Side-chain replacements in a nanobody designed against a clostridial DUF1292 domain-containing protein

Target sequence: MKYITVTMDNGKQEKLEILERIDIANKHYVIVAPEDSNLAYAYRVTVKGKFEEYESVGAGKEFDAVLKKYNELVANS

Starting nanobody sequence: QLQLVESGGGLVQAGGSMRLSCAASRNSGIRTMGWHRQAPGKQRELVAKIIGSRTDYADSVKGRFTISRDNTKNTVYLQMNSLKVEDTAVYYCAARLALQSGYYWGQGTQVTVSS

This is the structural model for those sequences.
Amino acid sequence: MKYITVTMDNGKQEKLEILERIDIANKHYVIVAPEDSNLAYAYRVTVKGKFEEYESVGAGKEFDAVLKKYNELVANS
Amino acid sequence: QLQLVESGGGLVQAGGSMRLSCAASRNSGIRTMGWHRQAPGKQRELVAKIIGSRTDYADSVKGRFTISRDNTKNTVYLQMNSLKVEDTAVYYCAARLALQSGYYWGQGTQVTVSS
Repeated sequence: MKYITVTMDNGKQEKLEILERIDIANKHYVIVAPEDSNLAYAYRVTVKGKFEEYESVGAGKEFDAVLKKYNELVANS
Repeated sequence: QLQLVESGGGLVQAGGSMRLSCAASRNSGIRTMGWHRQAPGKQRELVAKIIGSRTDYADSVKGRFTISRDNTKNTVYLQMNSLKVEDTAVYYCAARLALQSGYYWGQGTQVTVSS
């Protein structure tokens, strides 16, 4: 299993399992979840040299676009 | 579409053990996997589910059944020990993808426990 570690708004670091990778044009996203929760989040992935940086997309139009692409992917696979 | 295929069912004597397997057609995106069962004349009921590392069991099977998921495969297992005649049912695999509300279901596998 592959994970990312992110810093939450309260400063706490959290380990999130990568469930799916989503590409929309040149933008890259991951669908992630905490180890023992049925919640899921979308994070934007940016490549900086040898590293990947992850930023929550939150709620809004970007999340809706990621969700739409995700729904298309899972319907076709 | 996500497809689920159960295997491992059959006839077993009371007190015996049996292991069910369920293979999913994909391993990414699946957040919840589990087992339900339906005995003749009864409603389908949850037996066990796994969400990430958390497991939940029906009271009637606690201590006898164990659900597990292979992290390198798209397979969930149900180990059933100390089987009782009351465990006789069709066992269905179920899965839910992350960010989806609906469940996908297998075709079911018959488990028959004889006295």

The site on the target comprises strand residues (Glu17, Leu19, Ile31, Ala33), an acidic loop from Pro34 to Ala40, a helical face (Phe63, Leu67, Tyr70, Asn71, Val74, Ala75) and the terminal Ser77. Initially, the nanobody's CDR1 meets the strands and loop, CDR2 lies against the loop, and CDR3 faces the helix. Numbering is sequential along each chain, and residues below belong to the nanobody unless assigned to the target. All structures and effects on binding are computed, not measured.

1. Ile51→Leu alters a CDR2 residue that rests against target Asn38. The mutant is predicted to bind better than the starting design and becomes the running best. Leu51 touches target Asp36 and Ser37 as well as Asn38, and Ser53 and Arg54 gain hydrogen bonds to target Asp36, although backbone bonds to target Leu19 and Glu35 disappear. Branching farther from the backbone may fit the loop more comfortably.

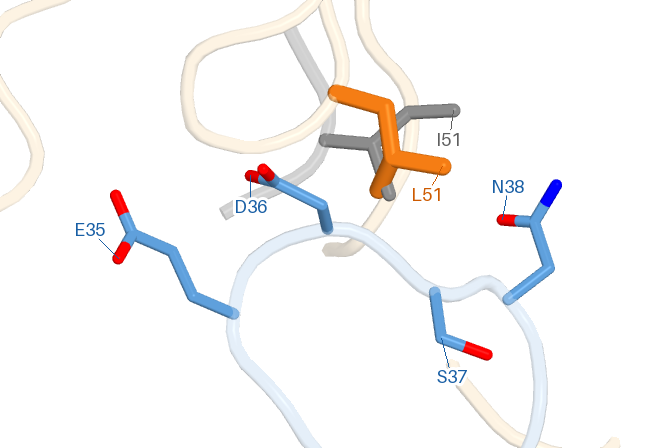
Ile51→Leu beside target Glu35 to Asn38, with the old side chain gray, the new one orange and target residues blue. Only one of the repeated predictions is pictured each time, with dashes for its possible hydrogen bonds; some don't hold up in repeat predictions, and the text doesn't count them.

2. Leu99→Val shortens a CDR3 side chain nestled among target Ile31, Ala40, Leu67 and Tyr70. The predicted effect is negative, and Leu99 stays. No reliable binding pose emerges, perhaps because valine cannot reach far enough into this hydrophobic pocket.

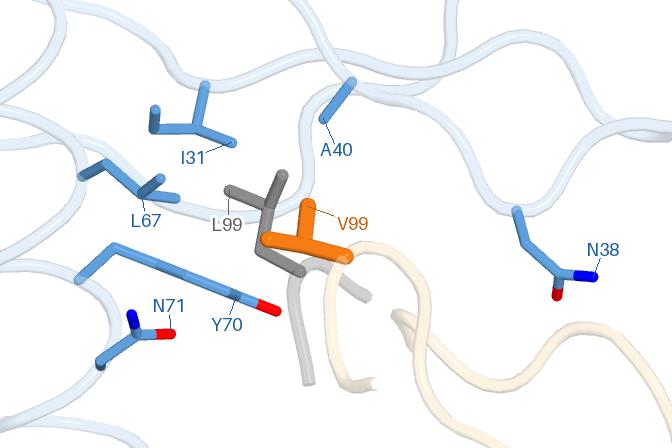
Leu99→Val among target Ile31, Ala40, Leu67 and Tyr70.

3. Arg26→Ala, Arg31→His and Leu51→Phe are combined. Arg26 forms a salt bridge with target Glu20 and a hydrogen bond to target Ser77. Arg31 pairs with target Glu17 and bonds to the backbone of the target loop, against which Leu51 lies. A large predicted loss follows, and none is kept. The complex cannot be modelled with confidence. Removing arginines from an acidic surface is a plausible cause, but the replacements cannot be judged separately.

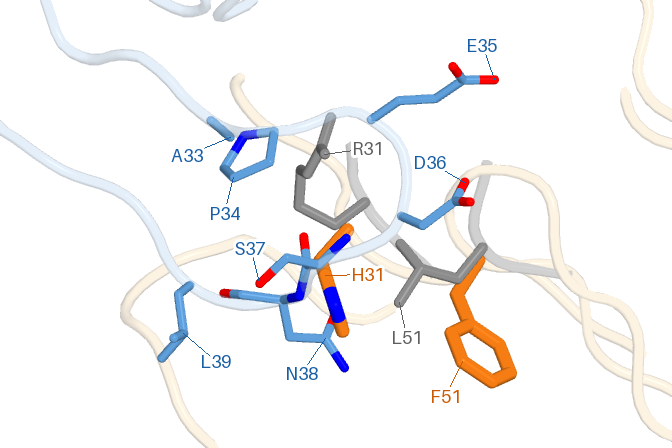
Arg31→His and Leu51→Phe, overlaid on the earlier pose beside target Ala33 to Leu39.

4. Ala98→Pro and Gln100→Ile change CDR3, where the Ala98 backbone hydrogen-bonds to target Tyr70 and Gln100 to target Asn71. The pair is computed to be favorable and is carried forward. Pro98 keeps the backbone bond and adds contact with target Leu19 and Asn38, while Ile100 lies along target Tyr70, Asn71 and Val74. Added nonpolar contact and a stiffer CDR3 may outweigh the hydrogen bonds lost at positions 28, 53 and 100.

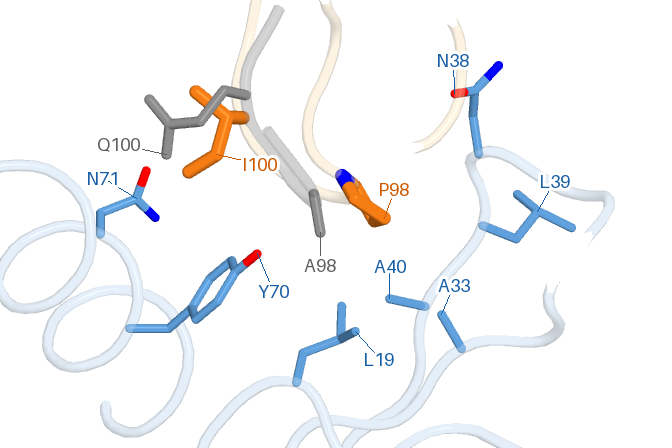
Ala98→Pro and Gln100→Ile near target Leu19, Asn38, Tyr70 and Asn71.

5. Arg31→Gly, Leu51→Ile and Pro98→Gly affect residues that all touch the target loop, with Arg31 also reaching target Glu17 and Pro98 target Leu19 and Tyr70. The mutant is predicted to bind far worse and is set aside. Its pose is uncertain. The glycines remove side-chain contacts and probably loosen their loops, though no single replacement can be blamed.

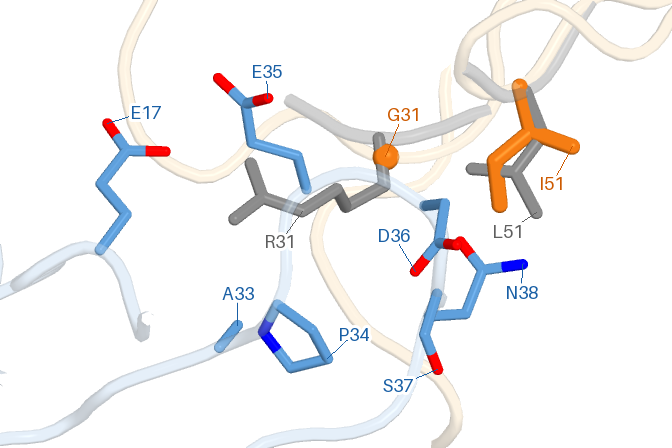
Arg31→Gly and Leu51→Ile, overlaid on the earlier pose with target Glu17 and Ala33 to Asn38.

6. Thr32→Ser removes a methyl group from a CDR1 residue that hydrogen-bonds to target Asn38 through both backbone and side chain. The predicted effect is strongly negative, so Thr32 remains. No dependable pose is found. Since serine retains a hydroxyl, threonine's branched shape may be what orients that group or supports CDR1.

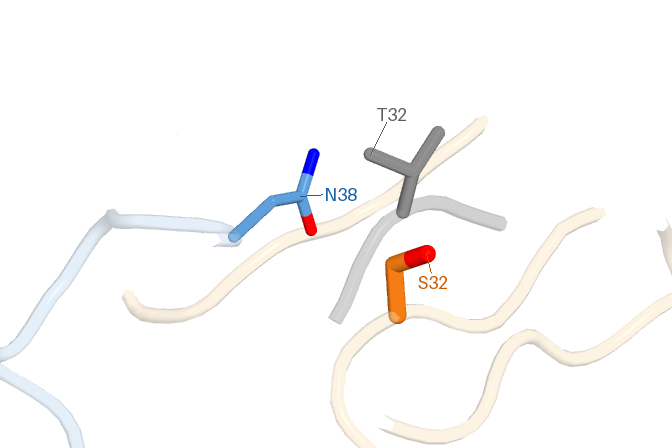
Thr32→Ser beside target Asn38.

7. Leu97→Ser replaces a CDR3 residue that only grazes target Tyr70 and Val74. It is computed to be unfavorable and is not kept. Ser97 makes no lasting contact, and although Pro98 and Leu99 gain some packing, the Pro98 hydrogen bond and Ile100 contact with target Tyr70 vanish. A nonpolar residue here may help position its neighbors.

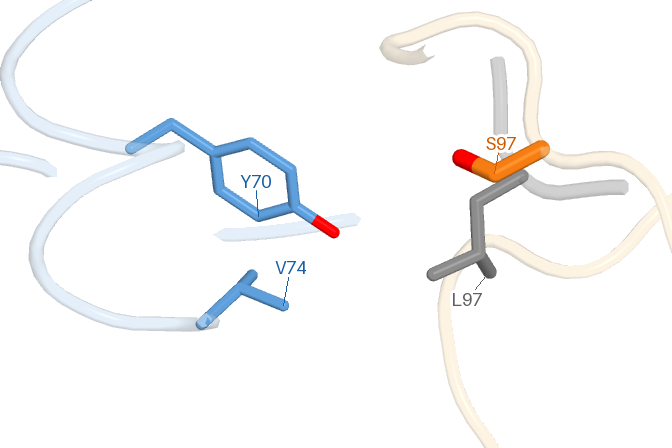
Leu97→Ser near target Tyr70 and Val74.

8. Arg96→Lys exchanges basic residues at a CDR3 position in marginal contact with target Asn38. The result is a predicted gain, and Lys96 joins the running best. Its own contact remains marginal, while Leu99 picks up target Ile31. A small adjustment of CDR3 may therefore be responsible.

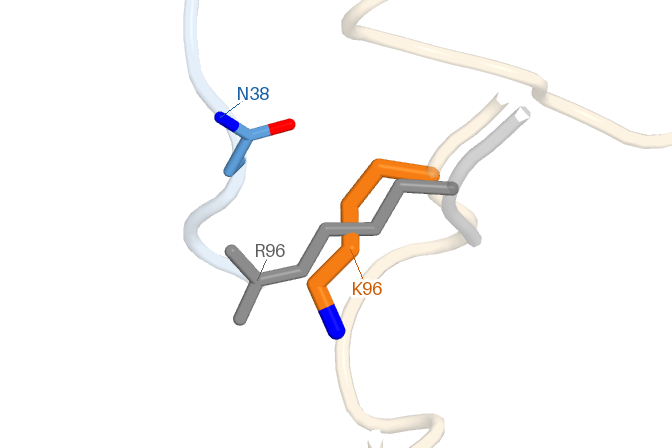
Arg96→Lys beside target Asn38.

9. Leu51→Thr and Pro98→Thr alter residues that lie, respectively, against target Asp36 and Ser37 and against target Leu19 and Asn38. The pair is predicted to be very harmful and is dropped. The mutant has no well-defined pose. Reduced packing at position 51, lost rigidity at 98, or both could account for this.

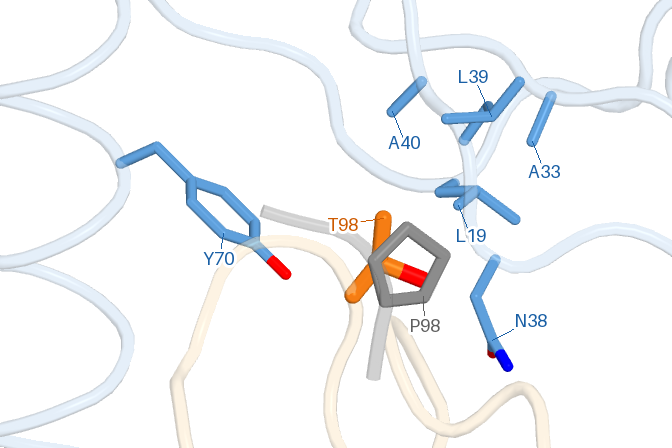
Pro98→Thr near target Leu19, Asn38 and Tyr70.

10. Ser28→Pro, Arg54→Asn and Leu97→Val come together. Ser28 has no stable contact, Arg54 hydrogen-bonds to the backbone of target Asp36, and Leu97 brushes target Val74. The predicted effect is positive, and all three are retained. Pro28 lightly touches target Leu19, Tyr70 and Val74, Val97 grazes target Tyr70, Asn54 has no steady partner, and Arg26 gains packing against target Ser77. These modest contacts explain little, though proline may steady CDR1.

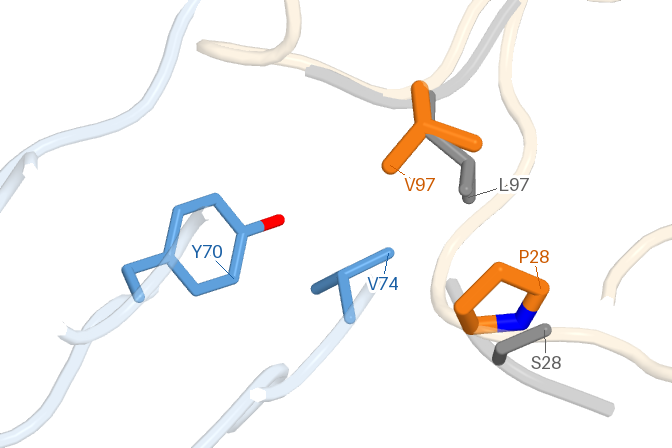
Ser28→Pro and Leu97→Val near target Tyr70 and Val74.

11. Arg31→Lys, Leu51→Phe and Leu99→Phe involve two residues that hold the target loop and the leucine in the hydrophobic pocket, which now includes target Phe63. The combination is computed to be highly unfavorable, leaving the running best unchanged. The nanobody cannot be placed reliably. Lysine keeps the charge but has less hydrogen-bonding capacity than arginine, and either ring may crowd its site.

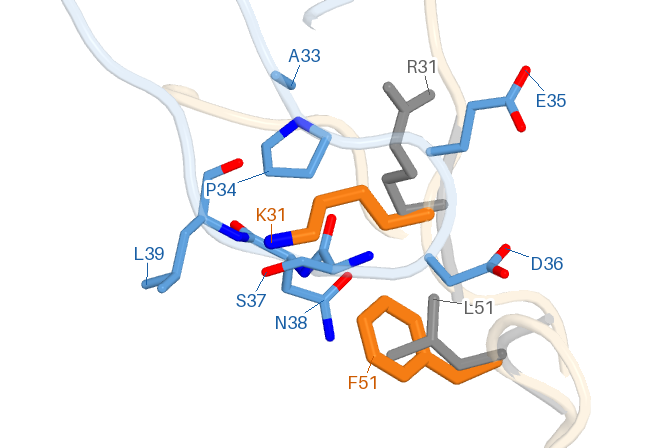
Arg31→Lys and Leu51→Phe, overlaid on the earlier pose beside target Ala33 to Leu39.

12. Arg26→Gln, Thr32→Tyr and Leu99→Ile change residues that contact target Ser77, target Asn38 and the pocket, respectively. There is a large predicted loss, and none is adopted. No convincing pose results. Tyrosine may be too bulky, and isoleucine may fit the pocket poorly, but their contributions are unresolved.

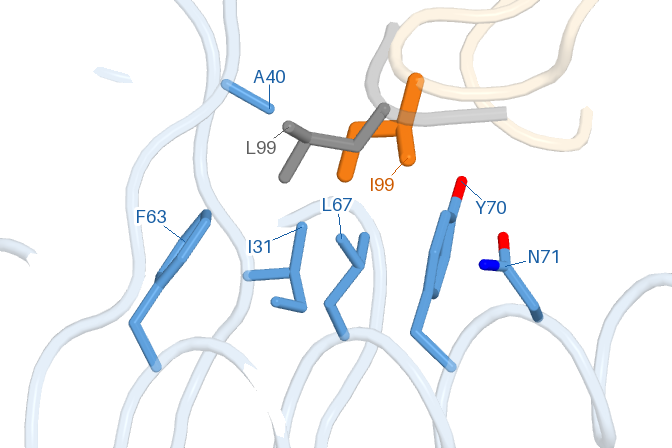
Leu99→Ile among target Ile31, Ala40, Phe63, Leu67 and Tyr70.

13. Gly29→Leu adds a side chain where CDR1 just reaches target Leu19. The mutant is predicted to bind much worse, and Gly29 stays. Leu29 settles against target Leu19 and Tyr70, but Arg31 loses its contacts with target Glu35 and its packing on target Asn38. The added bulk seems to disturb interactions more valuable than those it creates.

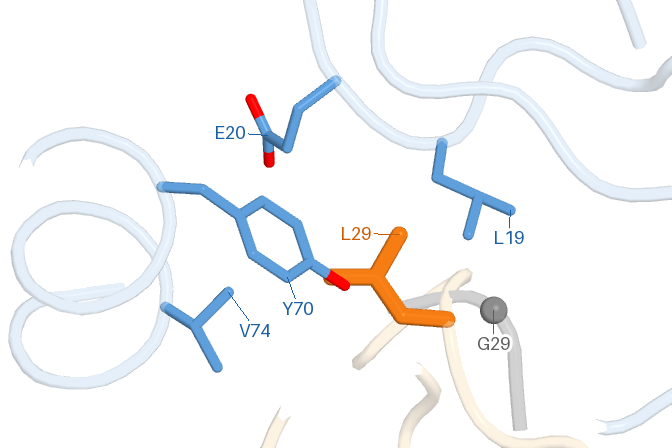
Gly29→Leu near target Leu19, Glu20, Tyr70 and Val74.

14. Arg26→Leu, Gly29→Leu and Leu99→Trp alter residues at target Ser77, target Leu19 and the pocket, respectively. Together they are predicted to be very harmful and are discarded. Leu26 touches target Ser77 without a hydrogen bond, and Leu29 again meets target Leu19 and Tyr70. Trp99 occupies the pocket, reaches target Tyr41 and bonds to the backbone of target Ala40, while Arg31 loses bonds to target Ala33 and Glu35. Gly29→Leu alone gives a large predicted loss, so tryptophan's own effect is unknown.

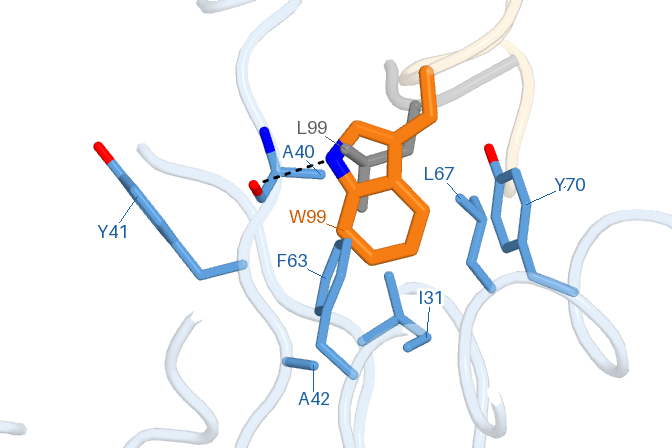
Leu99→Trp among target Ile31, Ala40, Tyr41, Phe63, Leu67 and Tyr70.

15. Thr32→Asn puts an amide in place of the hydroxyl that bonds to target Asn38. The predicted effect is strongly negative, and threonine is kept. Asn32 still bonds to that residue through its side chain, but the backbone bond is lost, as is the Arg31 bond to target Ala33. Arg26 switches from target Ser77 to target Glu20. As with serine, polarity seems insufficient without threonine's shape.

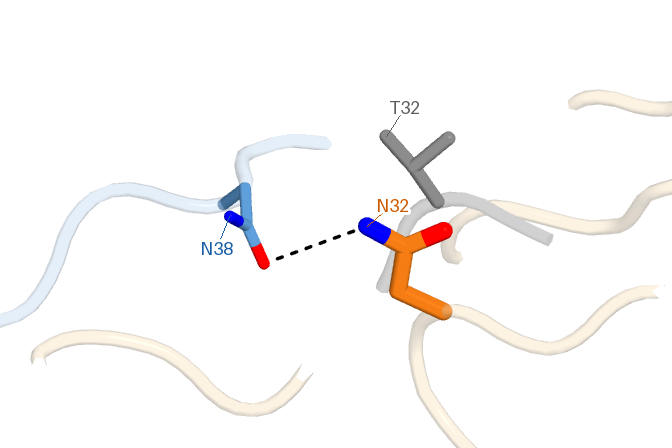
Thr32→Asn beside target Asn38.

16. Pro28→Val replaces the ring that skims target Leu19, Tyr70 and Val74. It is computed to be highly unfavorable and is not retained. Val28 has no persistent contact, and the nanobody adopts a different pose, suggesting that proline's backbone constraint helps organize CDR1.

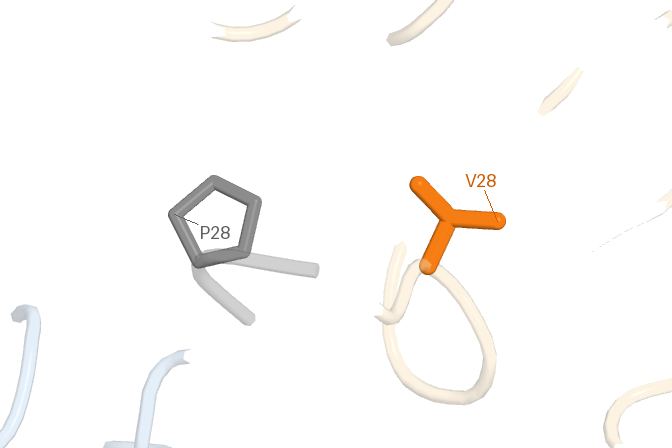
Pro28→Val, with the earlier nanobody overlaid on the new pose and no target residue near enough to draw.

17. Lys96→Leu removes the charge from a residue that brushes target Asn38. The predicted loss is large, so Lys96 remains. Leu96 makes the same faint contact, while Leu99 loses target Phe63. These changes hardly explain the size of the effect, although a positive charge may suit the nearby acidic loop.

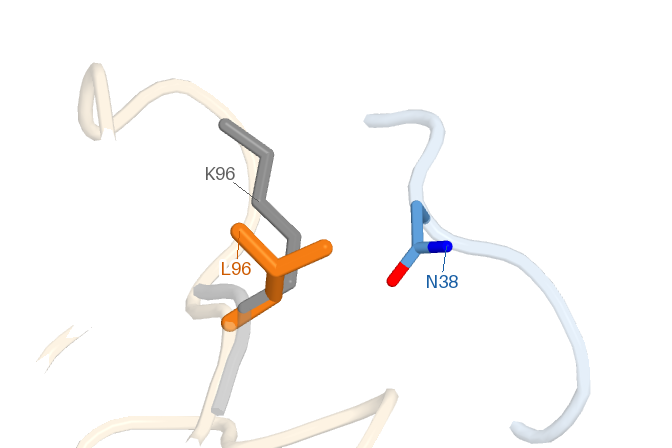
Lys96→Leu beside target Asn38.

18. Arg31→Gln changes the residue that pairs with target Glu17 and hydrogen-bonds to the backbone of target Ala33, Pro34, Glu35 and Ser37. The mutant is predicted to bind far worse, and Arg31 stays. No trustworthy pose is obtained. Shorter and neutral, glutamine cannot form the salt bridge and probably cannot span the same backbone carbonyls.

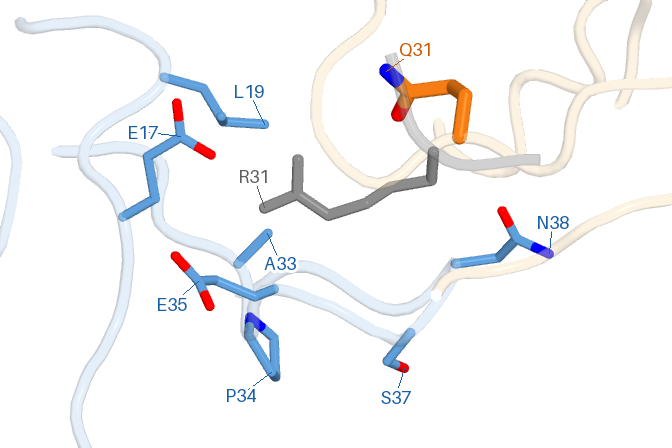
Arg31→Gln, overlaid on the earlier pose with target Glu17, Ala33, Pro34, Glu35 and Ser37.

19. Pro28→Ala trims the residue in light contact with target Leu19, Tyr70 and Val74. It is predicted to be harmful, though less so than valine, and Pro28 is kept. Ala28 has no steady contact. Both alternatives lack proline's ring, consistent with a role for its rigidity or light packing.

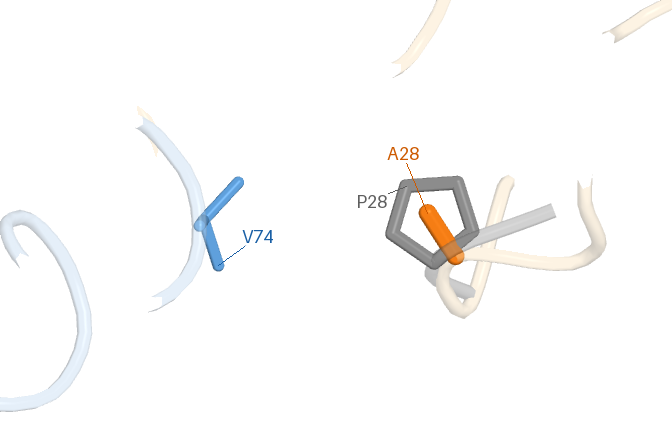
Pro28→Ala near target Val74.

The best design overall is mutant 10, which carries Ser28→Pro, Ile51→Leu, Arg54→Asn, Arg96→Lys, Leu97→Val, Ala98→Pro and Gln100→Ile. It is predicted to bind far better than the starting nanobody, and its interface is modelled with confidence.

Final sequence: QLQLVESGGGLVQAGGSMRLSCAASRNPGIRTMGWHRQAPGKQRELVAKILGSNTDYADSVKGRFTISRDNTKNTVYLQMNSLKVEDTAVYYCAAKVPLISGYYWGQGTQVTVSS

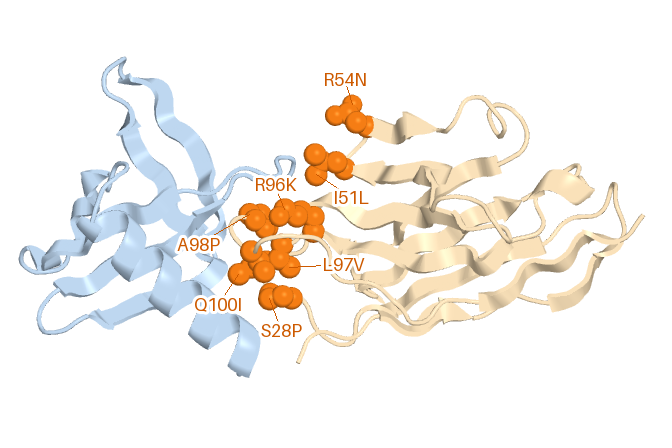
The final complex, with the target pale blue, the nanobody pale orange and side chains that differ from the start as orange spheres.

Against this target, the predictions favor a polar grip on the acidic loop combined with nonpolar packing on the helix. The grip comes from arginine at 31, which links target Glu17 to the loop backbone, and threonine at 32, which bonds to target Asn38, supported by leucine at 51. On the helical side, leucine at 99 fills the pocket formed by target Ile31, Ala40, Phe63, Leu67 and Tyr70. It is flanked by Pro98 and Ile100, which are favored as a pair.

Positions with little direct contact also matter: the predictions prefer proline at 28, glycine at 29, lysine at 96 and a nonpolar residue at 97. They argue against shortening Leu99, adding bulk at 29, removing the charge at 31 or 96, and exchanging Thr32 even for a similar polar residue. New contacts appear to be a poor trade when they loosen the hold of Arg31 on the target loop.